Researcher: Which surface does this minibinder cover on the MPN domain-containing protein from unclassified Candidatus Micrarchaeota?

Target: MHEVYLHHNALQKAEKHFLKQAESRLEAMGLLSGQILSWKGQAYTVVNDYLTSENNATSVSVRFTRQAFSELAKQYHSSPRQIIIGWMHSHPGYGCFLSSTDLATQAKYFTEPFHVALVADPLKKEKGRMLLRAFKTTGPDSYRETSYAVIQKK

Starting binder: MTPEEELQALRVRSFHAIFKMAFDGLTEEQRRETYEEWLRFLREAGASEAFIQGFIDLVDEVFPELQ

Co-folded model of the target and the binder:
């Protein structure tokens, strides 16, 4: 049905973080943890959590502080059945797309076929929710939009 | 390979993203410090021997100078 299923709690964590940073006109980012599942031979991902640190880097590049990365590694370990399925970041006020910097980040760090890049614009809304798009890269300078749905527990 | 073995292999590969992002911006000295720090916290947290060895192998592959 959809390639990506995003738990509402993960989206809420991301939205809160993105809105806080947008107050200072800053982009924000975090890692997406979850699972790869299969339905009738078709693979899809479920995003269970949004992992970030309060000591976030201040640039569009994926740059947490050294301490922030150690915190992320500990968060990852504490969820032993989760994997990193991608990343998510914000474009406050300028819409959802992958920039050349975003494509370089994906190519360098998120090289598995199941890896997804979610981009949100926390200053724009669509159907009562933060504007959000999901992407997968299709080459070093190319990408496509992929489908997603927001889900809740039970 | 069993489903559990497949999951653990994926967990090691997925850790690659966190590891590589963290280490790319560091000097060689900082990489050595961070490597030792992460080995310590993984052992203290009770990470499996297979996961710890997987992390060691990833570091050897990407930053062989740290050995």

Modeller: It covers the target helix from Arg66 to His77, strand residues including Ile83 and Ile84, a patch around Tyr109, and nearby loops. All structures and binding outcomes here are computed rather than measured.

Researcher: True or false: the binder mutations Asp24→Glu and Ala47→Gln together cost some binding.

Modeller: True, predicted binding drops. In the binder's loops, Glu24 keeps the salt bridge to target Lys108 but stops packing against Tyr109, while Gln47 gains a hydrogen bond to target His77. Neither mutation can be blamed alone.

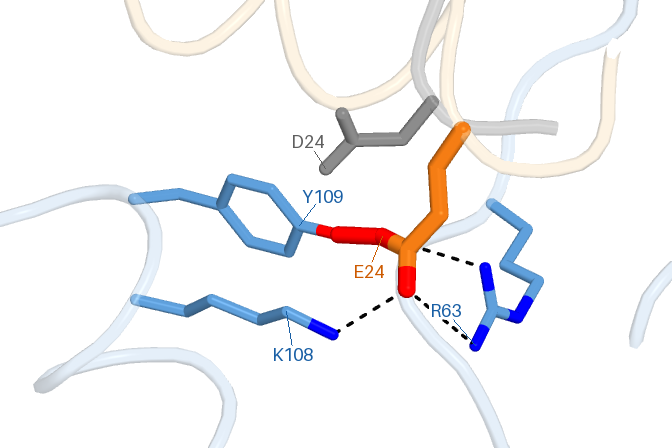
Asp24→Glu near target Arg63, Lys108 and Tyr109, with the old side chain gray, the new one orange and target residues blue. Dashes in these pictures mark polar contacts in a single prediction; the discussion ignores those that don't recur across predictions.

Researcher: Claim: Lys20→Arg with Glu28→Pro makes a better binder. Agree or disagree?

Modeller: Agree, it is predicted to bind better and becomes the current lead. Arg20 lies against target Tyr109 as lysine did, and position 28 has no lasting target contact either way. Proline might steady the start of helix 2, but the contacts don't explain the gain.

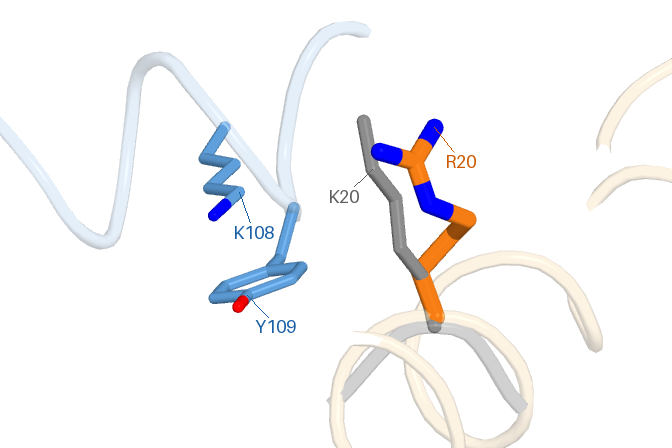
Lys20→Arg beside target Lys108 and Tyr109.

Researcher: Is Leu10→Val something I'd regret ordering?

Modeller: Probably; modelled binding gets worse. This helix 1 position still touches target Ile83 and Phe114, but packing against target Phe110, Ala73 and Tyr76 thins elsewhere. The shorter, branched valine may seat the helix less well.

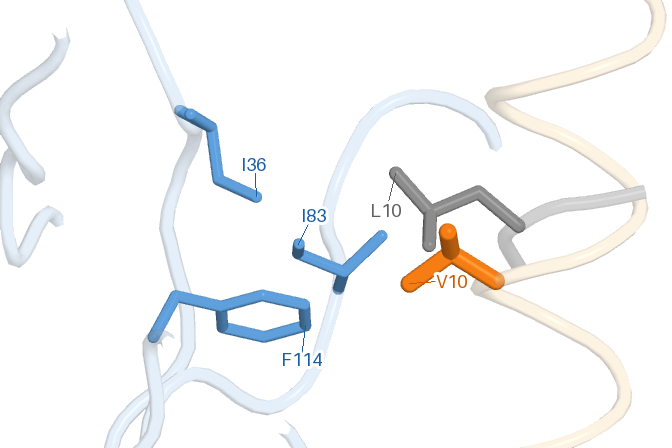
Leu10→Val with target Ile36, Ile83 and Phe114.

Researcher: True or false: Ser14→Ala weakens binding.

Modeller: True, in the prediction. The serine on helix 1 hydrogen-bonds to the backbone of target Ile84. Alanine touches that residue but has no hydroxyl, which likely leaves the backbone group without a partner.

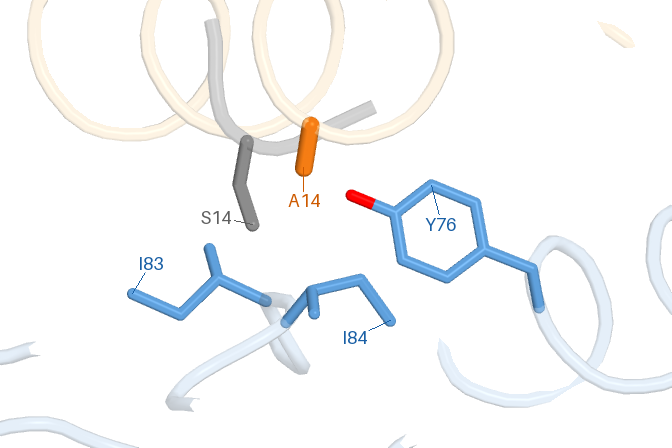
Ser14→Ala facing target Tyr76, Ile83 and Ile84.

Researcher: Suppose I claim that Arg20→Phe with Leu26→Ala beats the current lead.

Modeller: I disagree; it is expected to bind worse. Phe20 still meets target Tyr109, but trimming loop residue 26 removes its contact with target Arg66. Either change could be responsible.

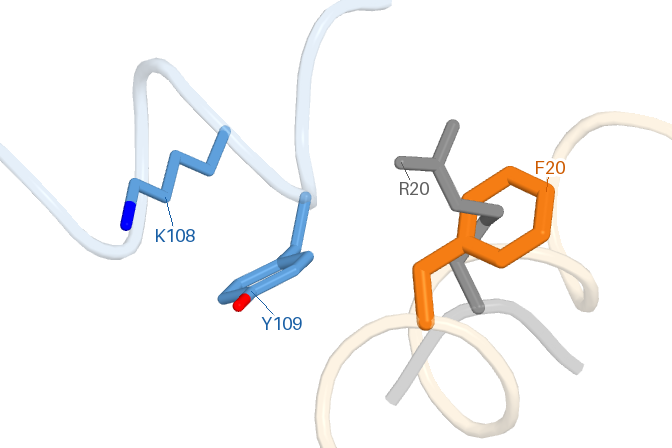
Arg20→Phe next to target Lys108 and Tyr109.

Researcher: Would I regret ordering Asp24→Gln?

Modeller: Probably; predicted binding is far worse. Glutamine keeps the hydrogen bond to target Tyr109 but loses the Lys108 salt bridge, and binder Ser14 loses its bond to target Ile84. Since the Glu24 candidate also suffers, the longer side chain may fit this loop poorly.

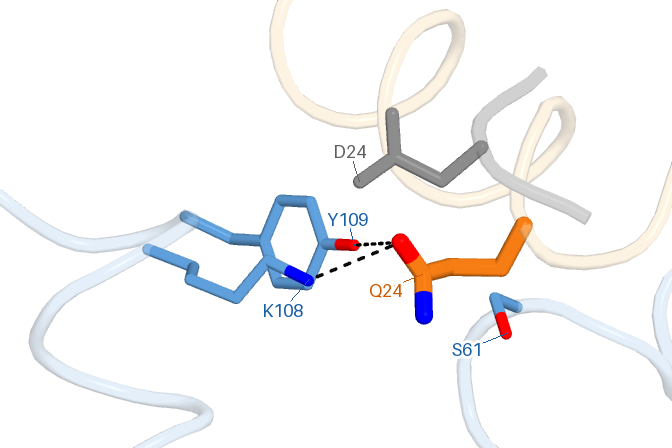
Asp24→Gln near target Ser61, Lys108 and Tyr109, with the old binder laid onto the new pose.

Researcher: True or false: Glu4→Asp gives up some binding.

Modeller: False; computed binding is about the same, and the current lead stays. Either acid forms a salt bridge to target Arg81, so the start of helix 1 seems to tolerate a shorter reach.

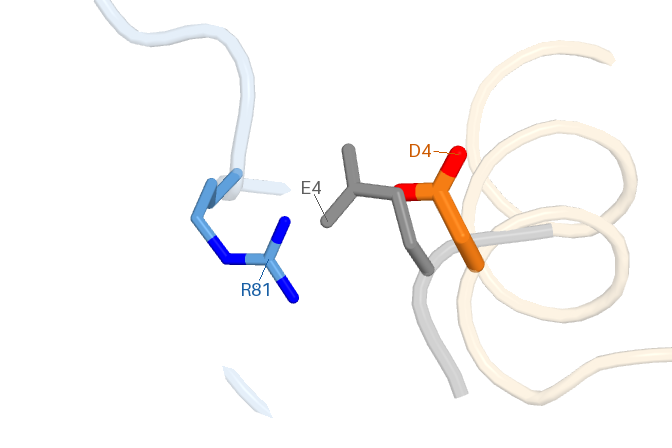
Glu4→Asp opposite target Arg81.

Researcher: Asp24→Asn improves on the current lead: agree or disagree?

Modeller: Agree, predicted binding improves, and Asn24 is carried forward. It keeps the hydrogen bond to target Tyr109, though packing there and the Lys108 salt bridge go. Elsewhere, binder Glu37 gains a hydrogen bond to target Ser70. Asparagine matches aspartate in length, suggesting that size matters more than charge here.

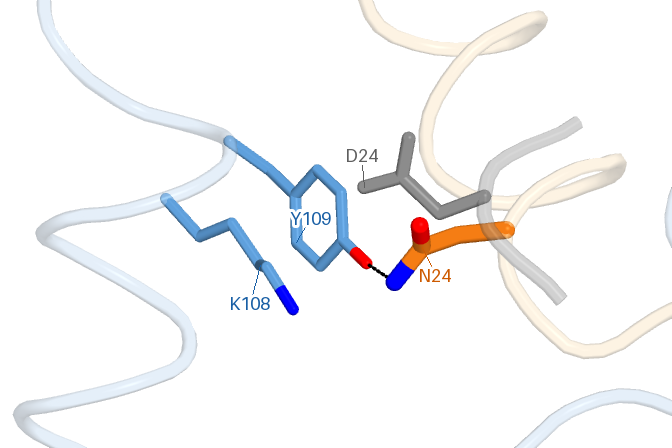
Asp24→Asn alongside target Lys108 and Tyr109.

Researcher: Would I be sorry to order Phe41→Tyr?

Modeller: Probably; modelled binding falls sharply. This helix 2 ring leaves target Ala73 and Lys74 for Phe69 and Ser70. The added hydroxyl may not fit where the plain ring sits.

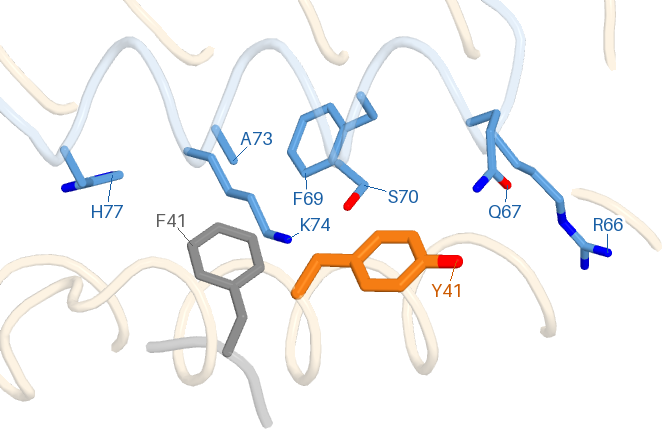
Phe41→Tyr among target Phe69, Ser70, Ala73 and Lys74.

Researcher: True or false: Met21→Leu costs binding.

Modeller: True, the predicted loss is large. From helix 1, methionine reaches target Leu31, Phe69, Tyr109 and Phe110. Leucine retains only Tyr109 of those and picks up Phe64. This hydrophobic pocket seems to need a longer, flexible chain.

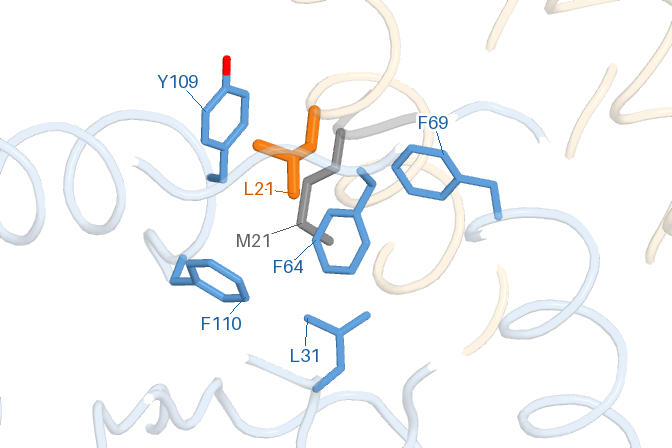
Met21→Leu amid target Leu31, Phe64, Phe69, Tyr109 and Phe110.

Researcher: Claim: the candidate with Leu7→Phe and Glu33→Phe binds better than the current lead.

Modeller: Disagree; it is computed to bind far worse. On helix 1, Phe7 keeps target Arg81 and adds Ile83. On helix 2, Phe33 trades a salt bridge with target Arg66 for simple packing. Losing that charge pair is a plausible cause, but this candidate doesn't isolate it.

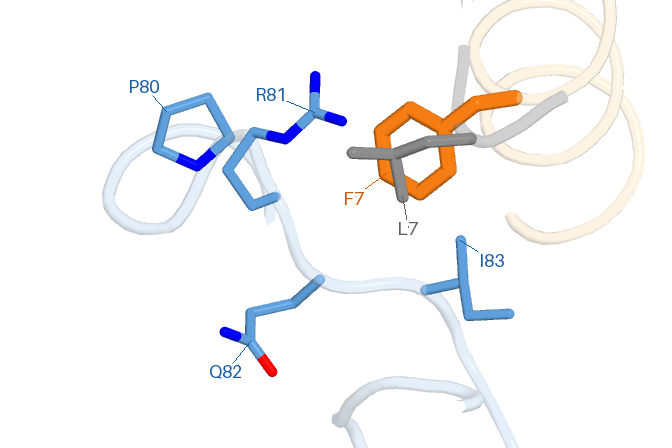
Leu7→Phe by target Pro80, Arg81, Gln82 and Ile83.

Researcher: Is Ser14→Glu with Ala22→Asn an order I'd regret?

Modeller: Probably; expected binding declines. Glu14 lacks serine's bond to the target Ile84 backbone, while Asn22, on the same helix, swaps contact with target Phe69 for a hydrogen bond to the Phe64 backbone. Both sites may prefer small residues, though their effects can't be separated.

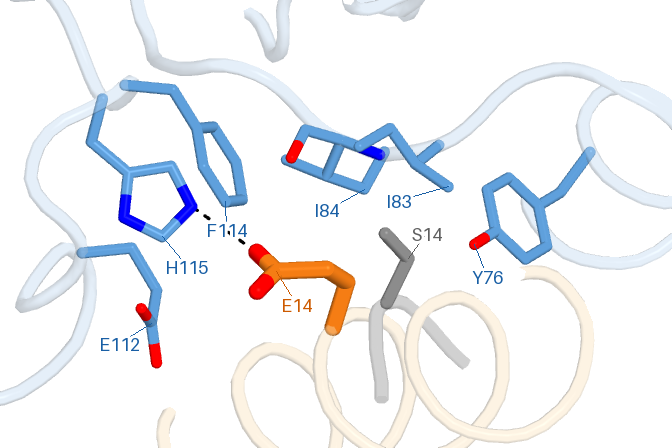
Ser14→Glu near target Tyr76, Ile83 and Ile84.

Researcher: True or false: Ile18→Glu sacrifices binding.

Modeller: True, predicted binding is far worse, and the binder can't be placed reliably. Isoleucine, on helix 1, nestles among target Leu31, Ala73, Tyr76 and Ile84. Burying a charge in that largely nonpolar patch is probably costly.

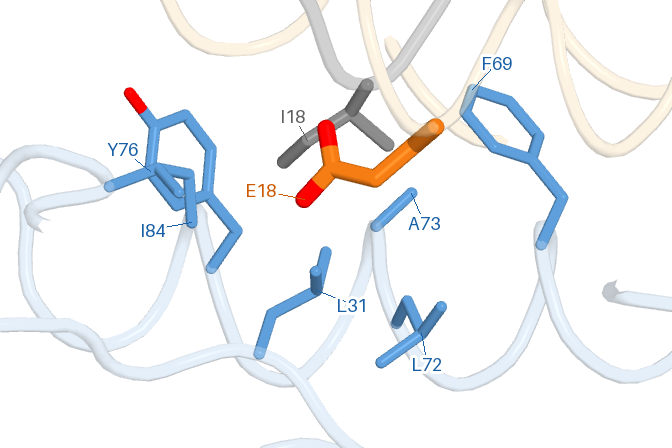
Ile18→Glu with target Leu31, Ala73, Tyr76 and Ile84.

Researcher: Do you agree that Glu33→Asp makes a better binder?

Modeller: No, modelled binding is much weaker. Aspartate keeps the charge but only grazes target Arg66, apparently too short to form glutamate's salt bridge.

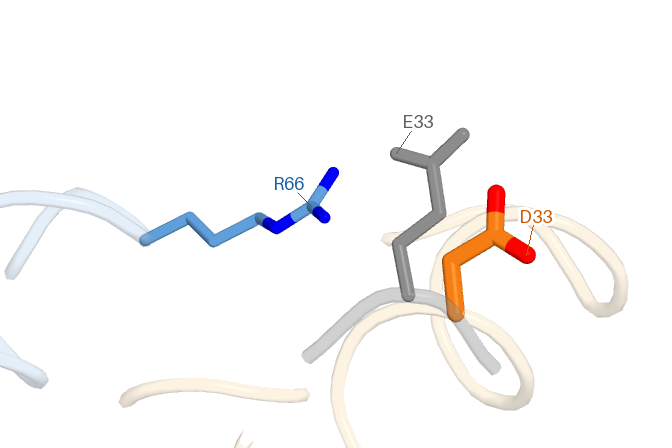
Glu33→Asp opposite target Arg66.

Researcher: Would ordering Ile18→Val be cause for regret?

Modeller: Probably; predicted binding drops. Valine keeps target Leu31 and finds Phe69, but loses Ala73, Tyr76 and Ile84 as the binder shifts. Being hydrophobic seems insufficient without the bulk to fill the space.

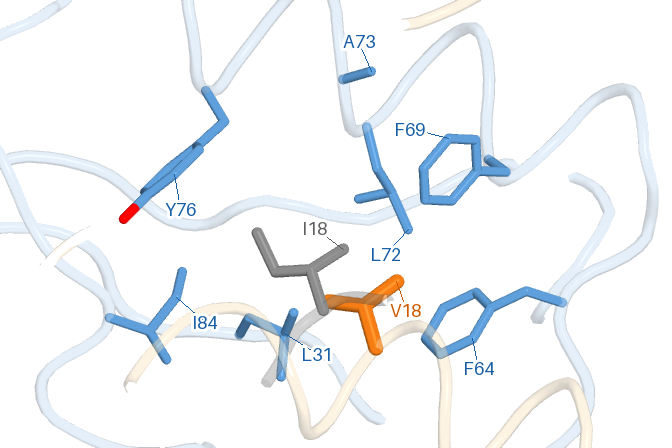
Ile18→Val among target Leu31, Phe69, Ala73, Tyr76 and Ile84.

Researcher: True or false: Leu7→Tyr with Arg11→Ser reduces binding.

Modeller: True, by a wide margin in the prediction. Arg11, on helix 1, hydrogen-bonds to the backbone of target His77, Ser79 and Gln82, whereas serine hardly reaches the target. Tyr7 adds bonds to the backbone of target Ile36 and Arg81, and the binder moves. Losing arginine's network may dominate, but neither mutation is seen alone.

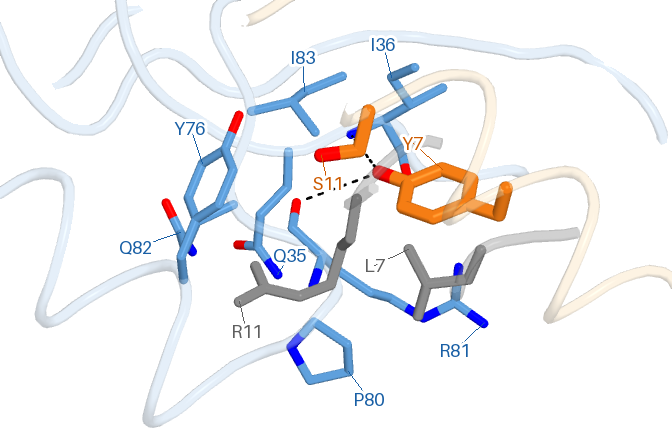
Arg11→Ser and Leu7→Tyr near target Ile36, Tyr76, Arg81 and Gln82.

Researcher: Claim: Ala17→Leu outdoes the current lead. Agree or disagree?

Modeller: Agree, it is predicted to bind better, and the mutation is kept. Alanine only brushes target Tyr109, while leucine extends from helix 1 onto both Tyr109 and Phe110. Covering those rings likely outweighs losses elsewhere, including binder Asn24's hydrogen bond to target Tyr109.

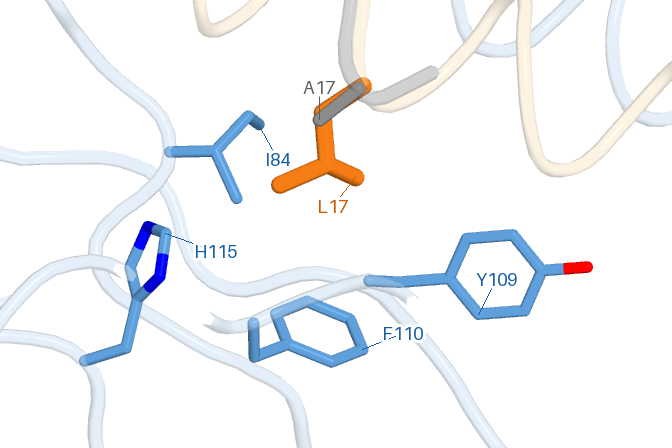
Ala17→Leu beside target Ile84, Tyr109, Phe110 and His115.

Researcher: Which design is best overall?

Modeller: The one combining Ala17→Leu, Lys20→Arg, Asp24→Asn and Glu28→Pro. It is predicted to bind far better than the start, with a confidently modelled interface.

Its sequence: MTPEEELQALRVRSFHLIFRMAFNGLTPEQRRETYEEWLRFLREAGASEAFIQGFIDLVDEVFPELQ

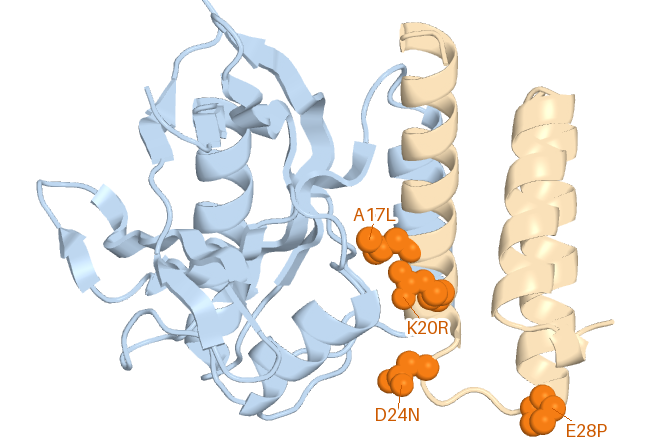
The whole final complex, with the target pale blue, the binder pale orange and side chains that differ from the start as orange spheres.

Researcher: So what does this target want from a binder?

Modeller: The predictions favor a well-filled hydrophobic face on helix 1: Leu10 against target Ile83 and Phe114, Ile18 in the patch around target Leu31, and Leu17 and Met21 against target Tyr109 and Phe110. On helix 2, they prefer phenylalanine to tyrosine at 41.

Around that core, they favor polar groups of suitable length. Binder Ser14 and probably Arg11 hold the target backbone, Glu33 reaches target Arg66, and a short Asn24 bonds to target Lys108 in the final design. Either acid serves at 4, while Arg20 and Pro28 are supported only as a pair. The predictions argue against charge at 18, shorter side chains at 10, 18 or 33, leucine at 21, longer side chains at 24, and removing the hydroxyl at 14.